The target was thioredoxin from Candidatus Thioglobus sp.

Target sequence: MIKKIVKLSSASCSPCKQYEPIFNSFKSELESLGWTIEILDVTEDRGGAYAQKYGVRGVPATLIIEEGKDPVVKMGVVNSVSDLLDS

Starting minibinder sequence: SLEALIARLKDLQEKYAGKSPAKDVFFIPHAVLKRMDSRDERRDYVRDTLRDYGDLMPPEYVAALREVLEALQ

Modelled complex:
């Protein structure tokens, strides 16, 4: 079963640096809910491939990829698990 | 050249980082475009970017994307 969250960033991205501690503050909660987490740079092969595949136009971006569901792309800073996984 | 126009997107993104209408977002079309092998894929990507995200971008960045699109026609 695929249940993955991918955080995409870039090294020179100021809002990405802002997002790092925020995302890290709730990363363990996501893992406890069964999410596998990848943190990737869009200028590297794997991060770039995700950005291309999911049509990402800006970072930071959080991808929510779950088997049997349409993927979700959340661009910008996301402040909580509930905001990330909402609706 | 097309490569030079795409490289200018990176320069403009750095110029407007944190200062654009969507200040919480760092635009990455230059990084995505250089991964594409197809002129048609690149053209569709740029056209769709302008259509869906142009209002969130600085006008100078939008103009640069239009130059890339013209080079892909």
């Amino acid at each position: 079963m695929i249940k993955k969250i991918v955080k995409l960033s870039s090294a020179s991205c100021s809002p990405c640096k802002q997002y790092e501690p925020i995302f890290n503050s709730f990363k363990s909660e996501l893992e406890s809910l069964g999410w596998t987490i990848e943190i990737l740079d869009v200028t590297e092969d794997r991060g770039g491939a995700y950005a291309q595949k999911y049509g990402v136009r800006g970072v930071p971006a959080t991808l929510i990829i779950e088997e049997g569901k349409d993927p979700v792309v959340k661009m910008g800073v996301v402040n909580s698990v509930s905001d990330l996984l909402d609706s | 050249s097309l490569e030079a126009l795409i490289a200018r997107l990176k320069d403009l993104q750095e110029k407007y980082a944190g200062k654009s209408p969507a200040k919480d977002v760092f635009f990455i079309p230059h990084a995505v475009l250089k991964r594409m092998d197809s002129r048609d894929e690149r053209r569709d990507y740029v056209r769709d970017t302008l259509r869906d995200y142009g209002d969130l971008m600085p006008p100078e960045y939008v103009a640069a994307l239009r130059e890339v699109l013209e080079a892909l026609q």

All structures here were computed, and every verdict on binding is a prediction drawn from a modeled interface rather than a measurement.

## Trial 1: R35N

The binder mutation R35N was strongly disfavored by the calculation relative to the starting design. Arg35, on helix 2, had formed a salt bridge with target Asp45, hydrogen-bonded to the backbone of Asp45 and Gly48, and lain against Gly48 and Ala49. The variant had no reliable placement, plausibly because asparagine lacks arginine's reach and charge.

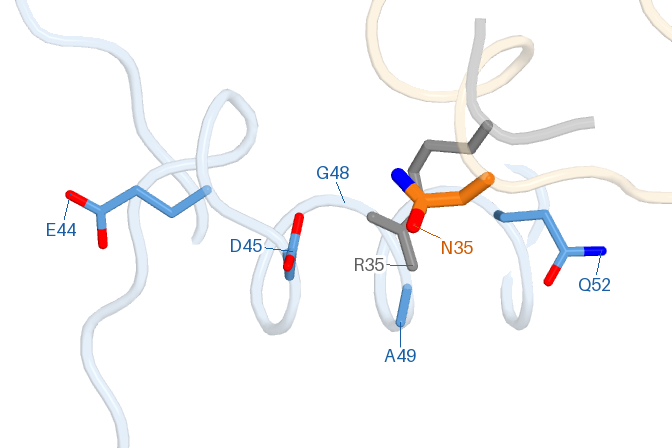
R35N near target Asp45, Gly48 and Ala49, with the old side chain gray, the new one orange and target residues blue. Dashes in these pictures mark polar contacts in a single prediction; the description keeps to bonds found in a majority of the models.

## Trial 2: I28F+P29S

The calculation strongly disfavored I28F+P29S. The binder's loop residue Ile28 had nestled against target Val42 and the stretch from Val56 to Val59, sharing a backbone hydrogen bond with Arg57, which Pro29 on binder helix 2 only grazed. No dependable complex emerged, and the two mutations' effects could not be separated.

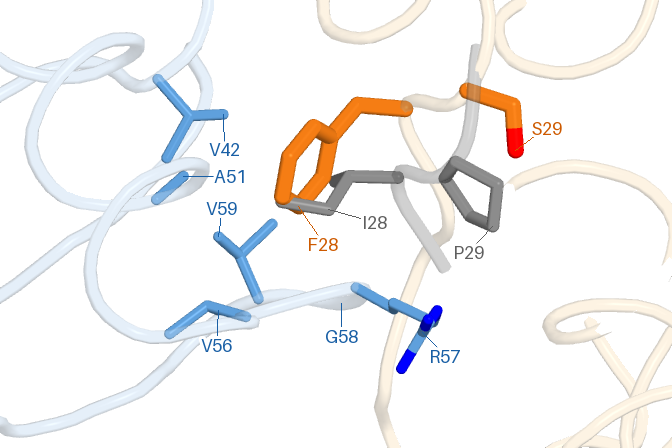
I28F+P29S with target Val42, Val56, Arg57 and Val59.

## Trial 3: I28L+R35Y

I28L+R35Y was also heavily disfavored against the start, and its position on the target was uncertain. Leucine moved the branch point of binder residue 28, while tyrosine removed the positive charge facing target Asp45. Either could have spoiled the fit.

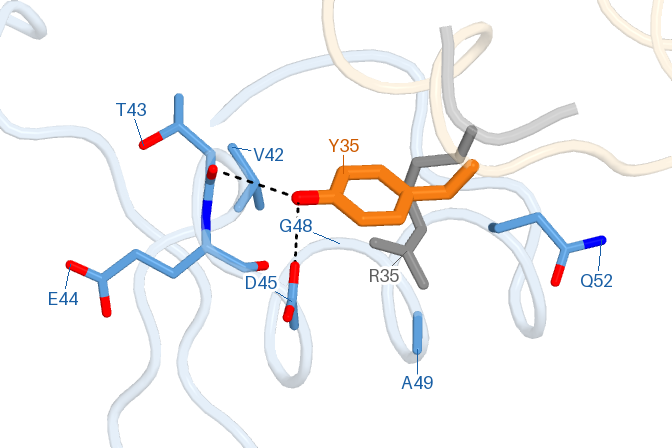
R35Y with target Asp45, Gly48, Ala49 and Gln52.

## Trial 4: E14L+R35F

The pair E14L+R35F was disfavored. On binder helix 1, Leu14 brushed target Ser12, where Glu14 had made no lasting contact. Phe35 rested against target Asp45, Gly48 and Gln52 without arginine's salt bridge or hydrogen bonds, and binder Tyr45 lost its backbone hydrogen bond to target Arg57. Packing seemed a poor substitute for polar contacts, although neither mutation was tested alone.

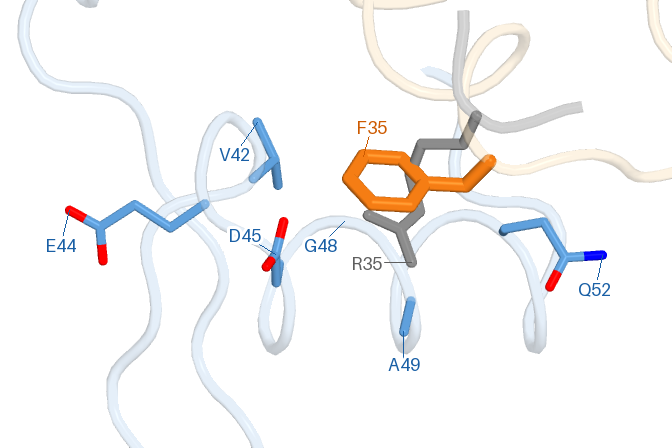
R35F with target Asp45, Gly48 and Gln52.

## Trial 5: V25G

V25G was disfavored by the calculation. Val25, in the binder loop, had leaned on target Gly58 and Met75, whereas glycine kept no steady contact. The backbone hydrogen bond from binder Tyr45 to target Arg57 also disappeared. Removing the side chain probably cost hydrophobic contact and loosened the loop.

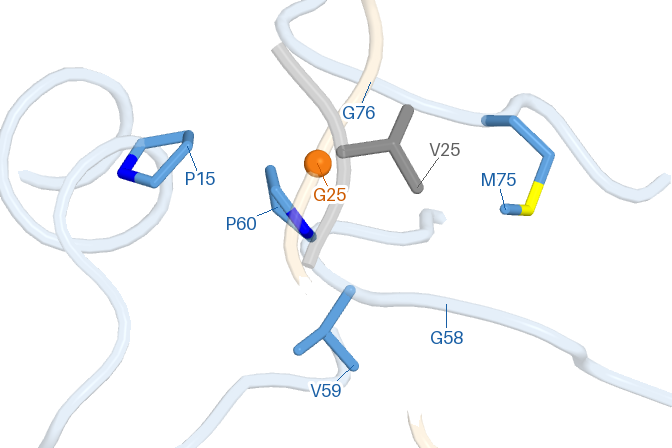
V25G with target Gly58, Val59 and Met75.

## Trial 6: V25I

The calculation favored V25I, which replaced the start as the best design so far. Binder Ile25 met the same target residues as valine, Gly58 and Met75. Isoleucine keeps valine's branching and adds a carbon, so it may have covered this nonpolar patch more fully, consistent with the setback from glycine.

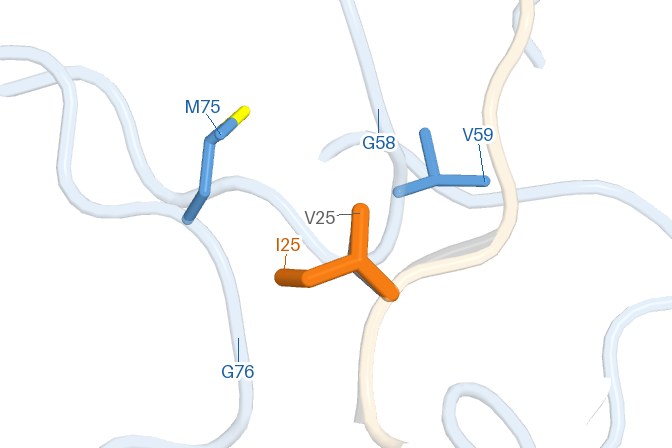
V25I with target Gly58 and Met75.

## Trial 7: P29G+T49R

Added to the V25I design, P29G+T49R was strongly disfavored and yielded no trustworthy arrangement. Thr49, on binder helix 3, had touched and hydrogen-bonded to target Arg57. An arginine there might have repelled that residue, and glycine at binder position 29 might have made helix 2 too flexible, but neither idea was isolated.

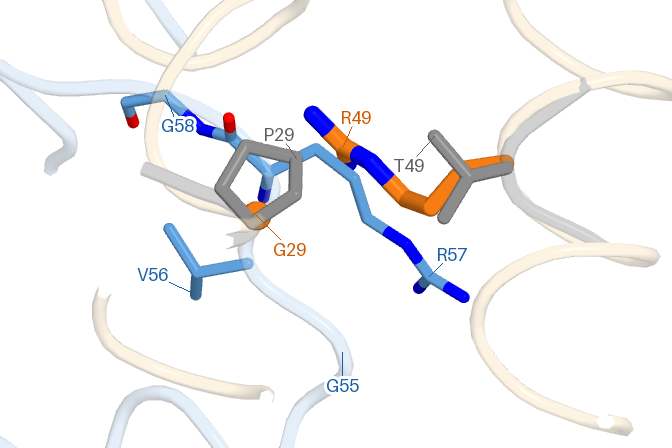
P29G+T49R laid onto the earlier design's pose, with target Gly55, Val56, Arg57 and Gly58.

## Trial 8: P29S

On its own, P29S was disfavored relative to the V25I design. Serine, like proline, only skimmed target Arg57, but binder Tyr45 lost its backbone hydrogen bond to that residue. Proline's value may therefore have lain in restraining the binder backbone next to Ile28.

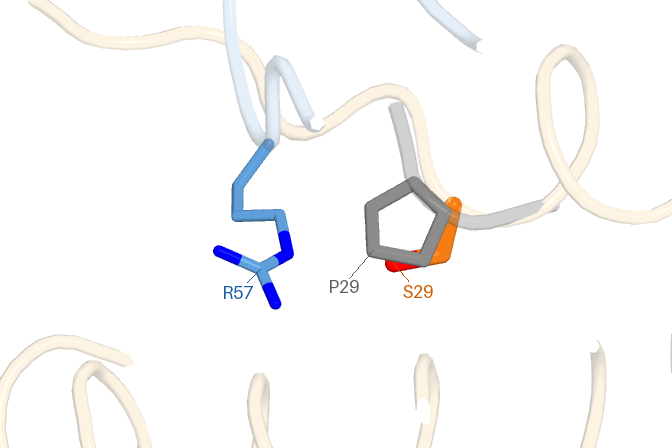
P29S with target Arg57.

## Trial 9: I28Y+R35A

I28Y+R35A came out strongly disfavored, with no convincing placement on the target. Tyrosine introduced a large ring and a hydroxyl where binder Ile28 had fitted among target Val42, Val56 and Val59. Alanine could not reproduce Arg35's bonds to target Asp45 and Gly48, so both mutations may have contributed.

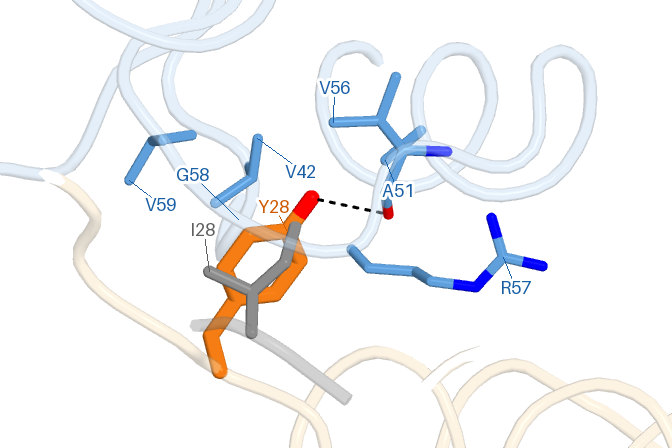
I28Y with target Val42, Val56 and Val59.

## Trial 10: I28F+R35G

The calculation disfavored I28F+R35G by a wide margin and could not settle on a complex. Phenylalanine added bulk facing the target's valines, while glycine removed the side chain that had reached target Asp45 and may have destabilized binder helix 2. V25I alone remained the best design so far.

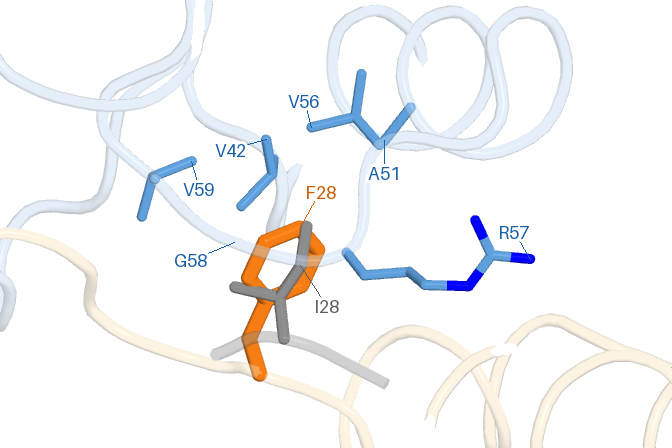
I28F with target Val42, Val56, Arg57 and Val59.

## Trial 11: I28F

The single mutation I28F was strongly disfavored. Phe28 kept isoleucine's target neighbors and added Ala51 and Gly58, but lost the backbone hydrogen bond with Arg57. Binder Asp52 gained a salt bridge to target Arg57, yet binder Val32 left target Gln52, and Arg35 lost its packing against target Asp45 and its bond to Gly48. The ring apparently touched more of the target at the price of displacing the loop and helix 2.

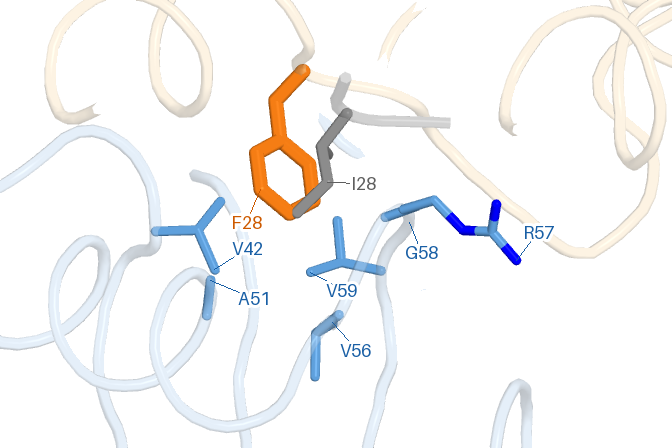
I28F with target Val42, Ala51, Arg57 and Gly58.

## Trial 12: I28L+L56I

I28L+L56I was heavily disfavored by the calculation. Leu28 retained the backbone bond with target Arg57 and contact with Val42 and Val59, but no longer packed against Val56 or Arg57. Binder residue 56, on helix 3, had no steady target contact in either form. Binder Arg35 gained a backbone hydrogen bond to target Gln52, while binder Glu41 and Tyr45 lost bonds to Gln52 and Arg57, respectively. Leucine's shape was a plausible cause, though an effect of L56I on the fold could not be excluded.

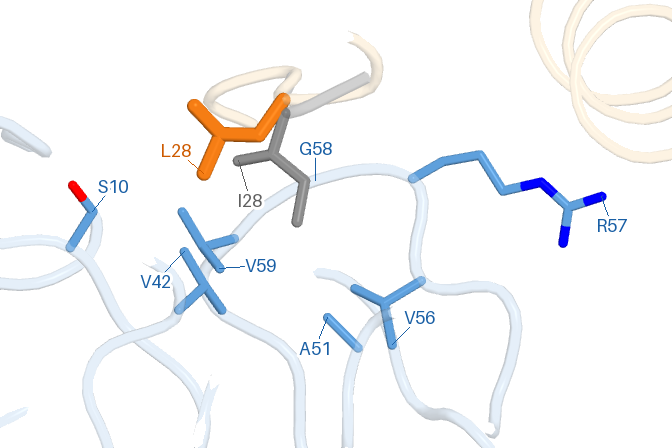
I28L with target Val42, Val56, Arg57 and Val59.

## Trial 13: I28N

The calculation strongly disfavored I28N, leaving the binding arrangement unresolved. Asparagine is close to isoleucine in size, but its amide needs hydrogen-bond partners. The side chains of target Val42, Val56 and Val59 offer none, which probably made burial there costly.

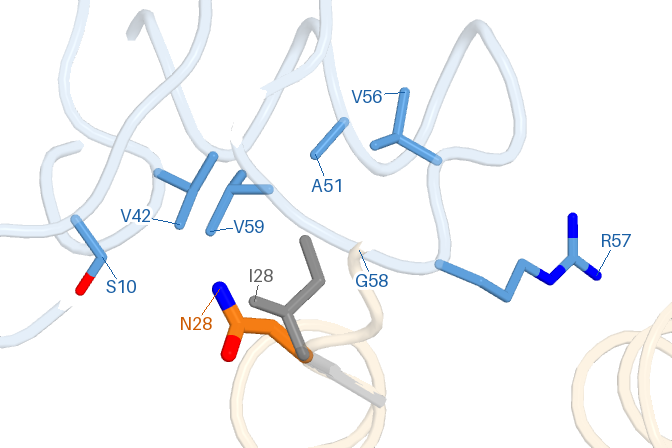
I28N laid onto the earlier design's pose, with target Val42, Val56 and Val59.

## Trial 14: A4E

A4E was favored, making A4E+V25I the best design so far. Neither alanine nor glutamate at this site on binder helix 1 made steady contact with the target. Elsewhere, target Arg57 gained a salt bridge with binder Asp52 and gave up hydrogen bonds to binder Thr49 and the Tyr45 backbone. The contacts did not explain how so remote a mutation helped.

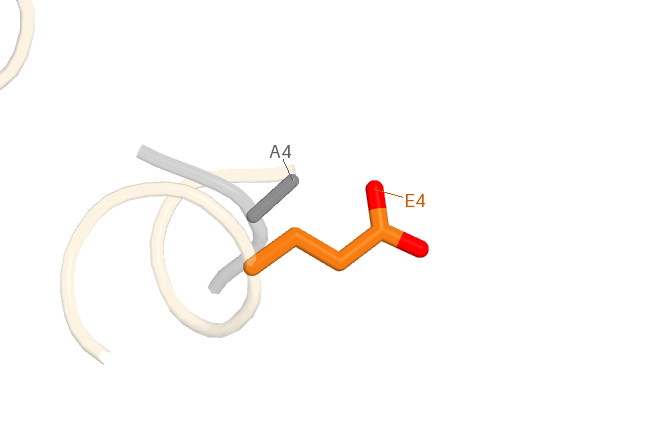
A4E, with no target residue close enough to be drawn.

## Trial 15: P29S

Repeated on A4E+V25I, P29S was strongly disfavored. Residue 29 again made only glancing contact with target Arg57. Binder Thr49 regained its hydrogen bond to Arg57, but the Asp52 salt bridge disappeared, as did the bond from binder Tyr45 to the backbone of target Val56. These indirect losses again suggested a structural role for proline.

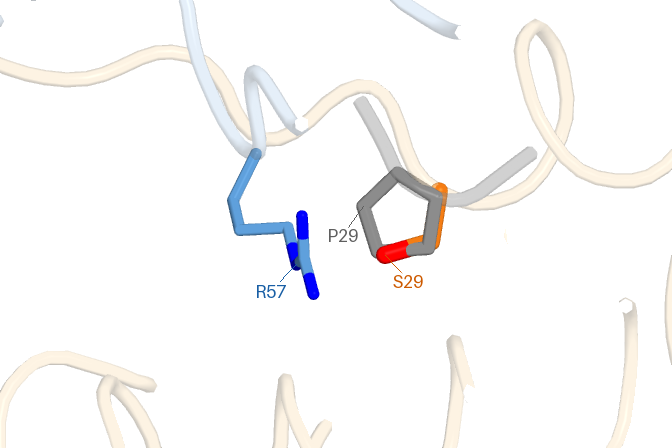
P29S beside target Arg57.

## Trial 16: K23F

The calculation disfavored K23F. Lys23, in the binder loop, had lightly touched target Pro15, and phenylalanine found no stable contact. Leaving a hydrophobic ring exposed may have been unhelpful, but the contacts offered little explanation.

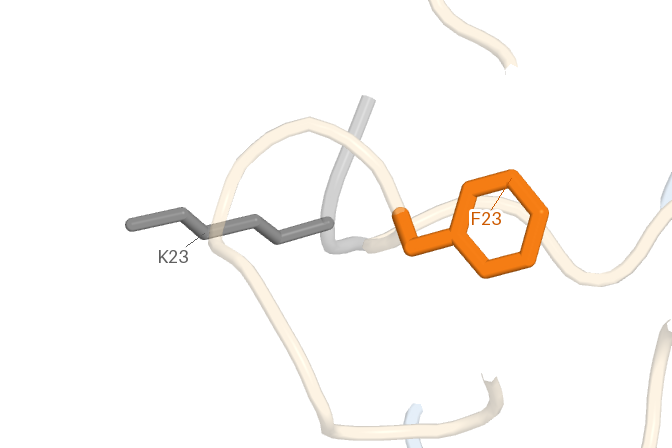
K23F, with no target residue near enough to be shown.

## Trial 17: T49S

T49S was disfavored against A4E+V25I. Binder Thr49 had rested on target Arg57, whereas serine hydrogen-bonded to it. Binder Tyr45 recovered its backbone bond to Arg57, but the Asp52 salt bridge was lost and Ile28 drew away from target Gly58. Threonine's methyl group may have helped position Arg57 in a way that the added hydrogen bonds did not replace.

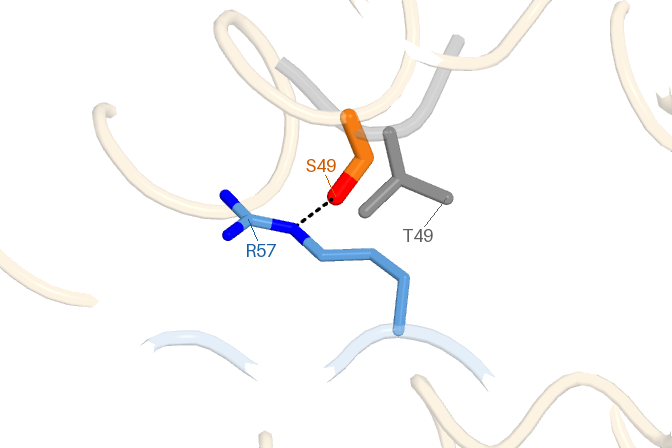
T49S with target Arg57.

## Trial 18: F26Y+A31L

F26Y+A31L was favored by the calculation, and both mutations were kept. In the binder loop, Tyr26 preserved phenylalanine's contacts with target Ser12, Cys13 and Val59, including the backbone hydrogen bond with Val59. On helix 2, Ala31 had scarcely reached target Val42, whereas Leu31 settled against Thr43. Binder Ile28 lost contact with target Gly58. Leucine's longer reach may have helped, but neither mutation could be credited separately.

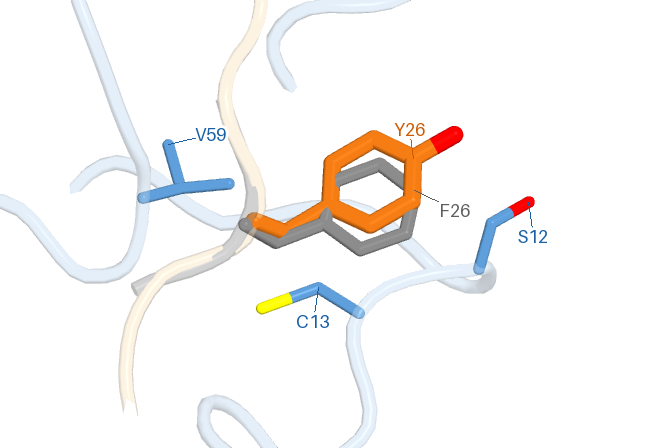
F26Y with target Ser12, Cys13 and Val59.

## The resulting design

The best design overall carried A4E+V25I+F26Y+A31L. It was strongly favored over the start, and its interface was predicted with confidence.

Final sequence: SLEELIARLKDLQEKYAGKSPAKDIYFIPHLVLKRMDSRDERRDYVRDTLRDYGDLMPPEYVAALREVLEALQ

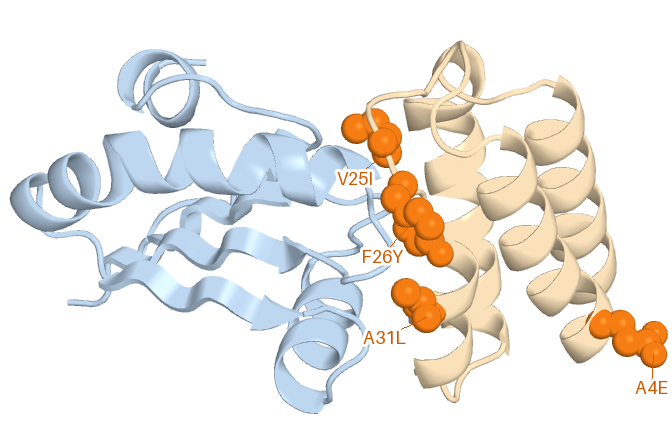
The whole final complex, with the target pale blue, the binder pale orange and side chains that differ from the start as orange spheres.

## What this target wants from a binder

The predictions favored a hydrophobic binder loop whose backbone paired with target Arg57 and Val59. Isoleucine at position 28 suited the target's valine cluster, and every variant with an aromatic residue, asparagine or leucine there fared far worse, although only phenylalanine and asparagine were tested alone. Position 25 preferred isoleucine to valine, and valine to glycine, against target Gly58 and Met75. Position 26 accommodated phenylalanine or tyrosine beside target Cys13, with tyrosine favored in combination with Leu31.

Around this loop, the predictions favored binder Arg35, long and positively charged, reaching the backbone of target Asp45 and Gly48. Its initial salt bridge was absent from the final model. Binder Val32, Met36 and Glu41 met target Gln52, while Tyr45, Thr49 and Tyr53 lay against target Arg57. Of these, only Thr49 was varied, and threonine was preferred.

The calculation argued against replacing Arg35, giving up the rigid Pro29 or putting phenylalanine in place of Lys23. Extra contacts did not ensure better predicted binding, and positions with little or no target contact, such as 29 and 4, still mattered.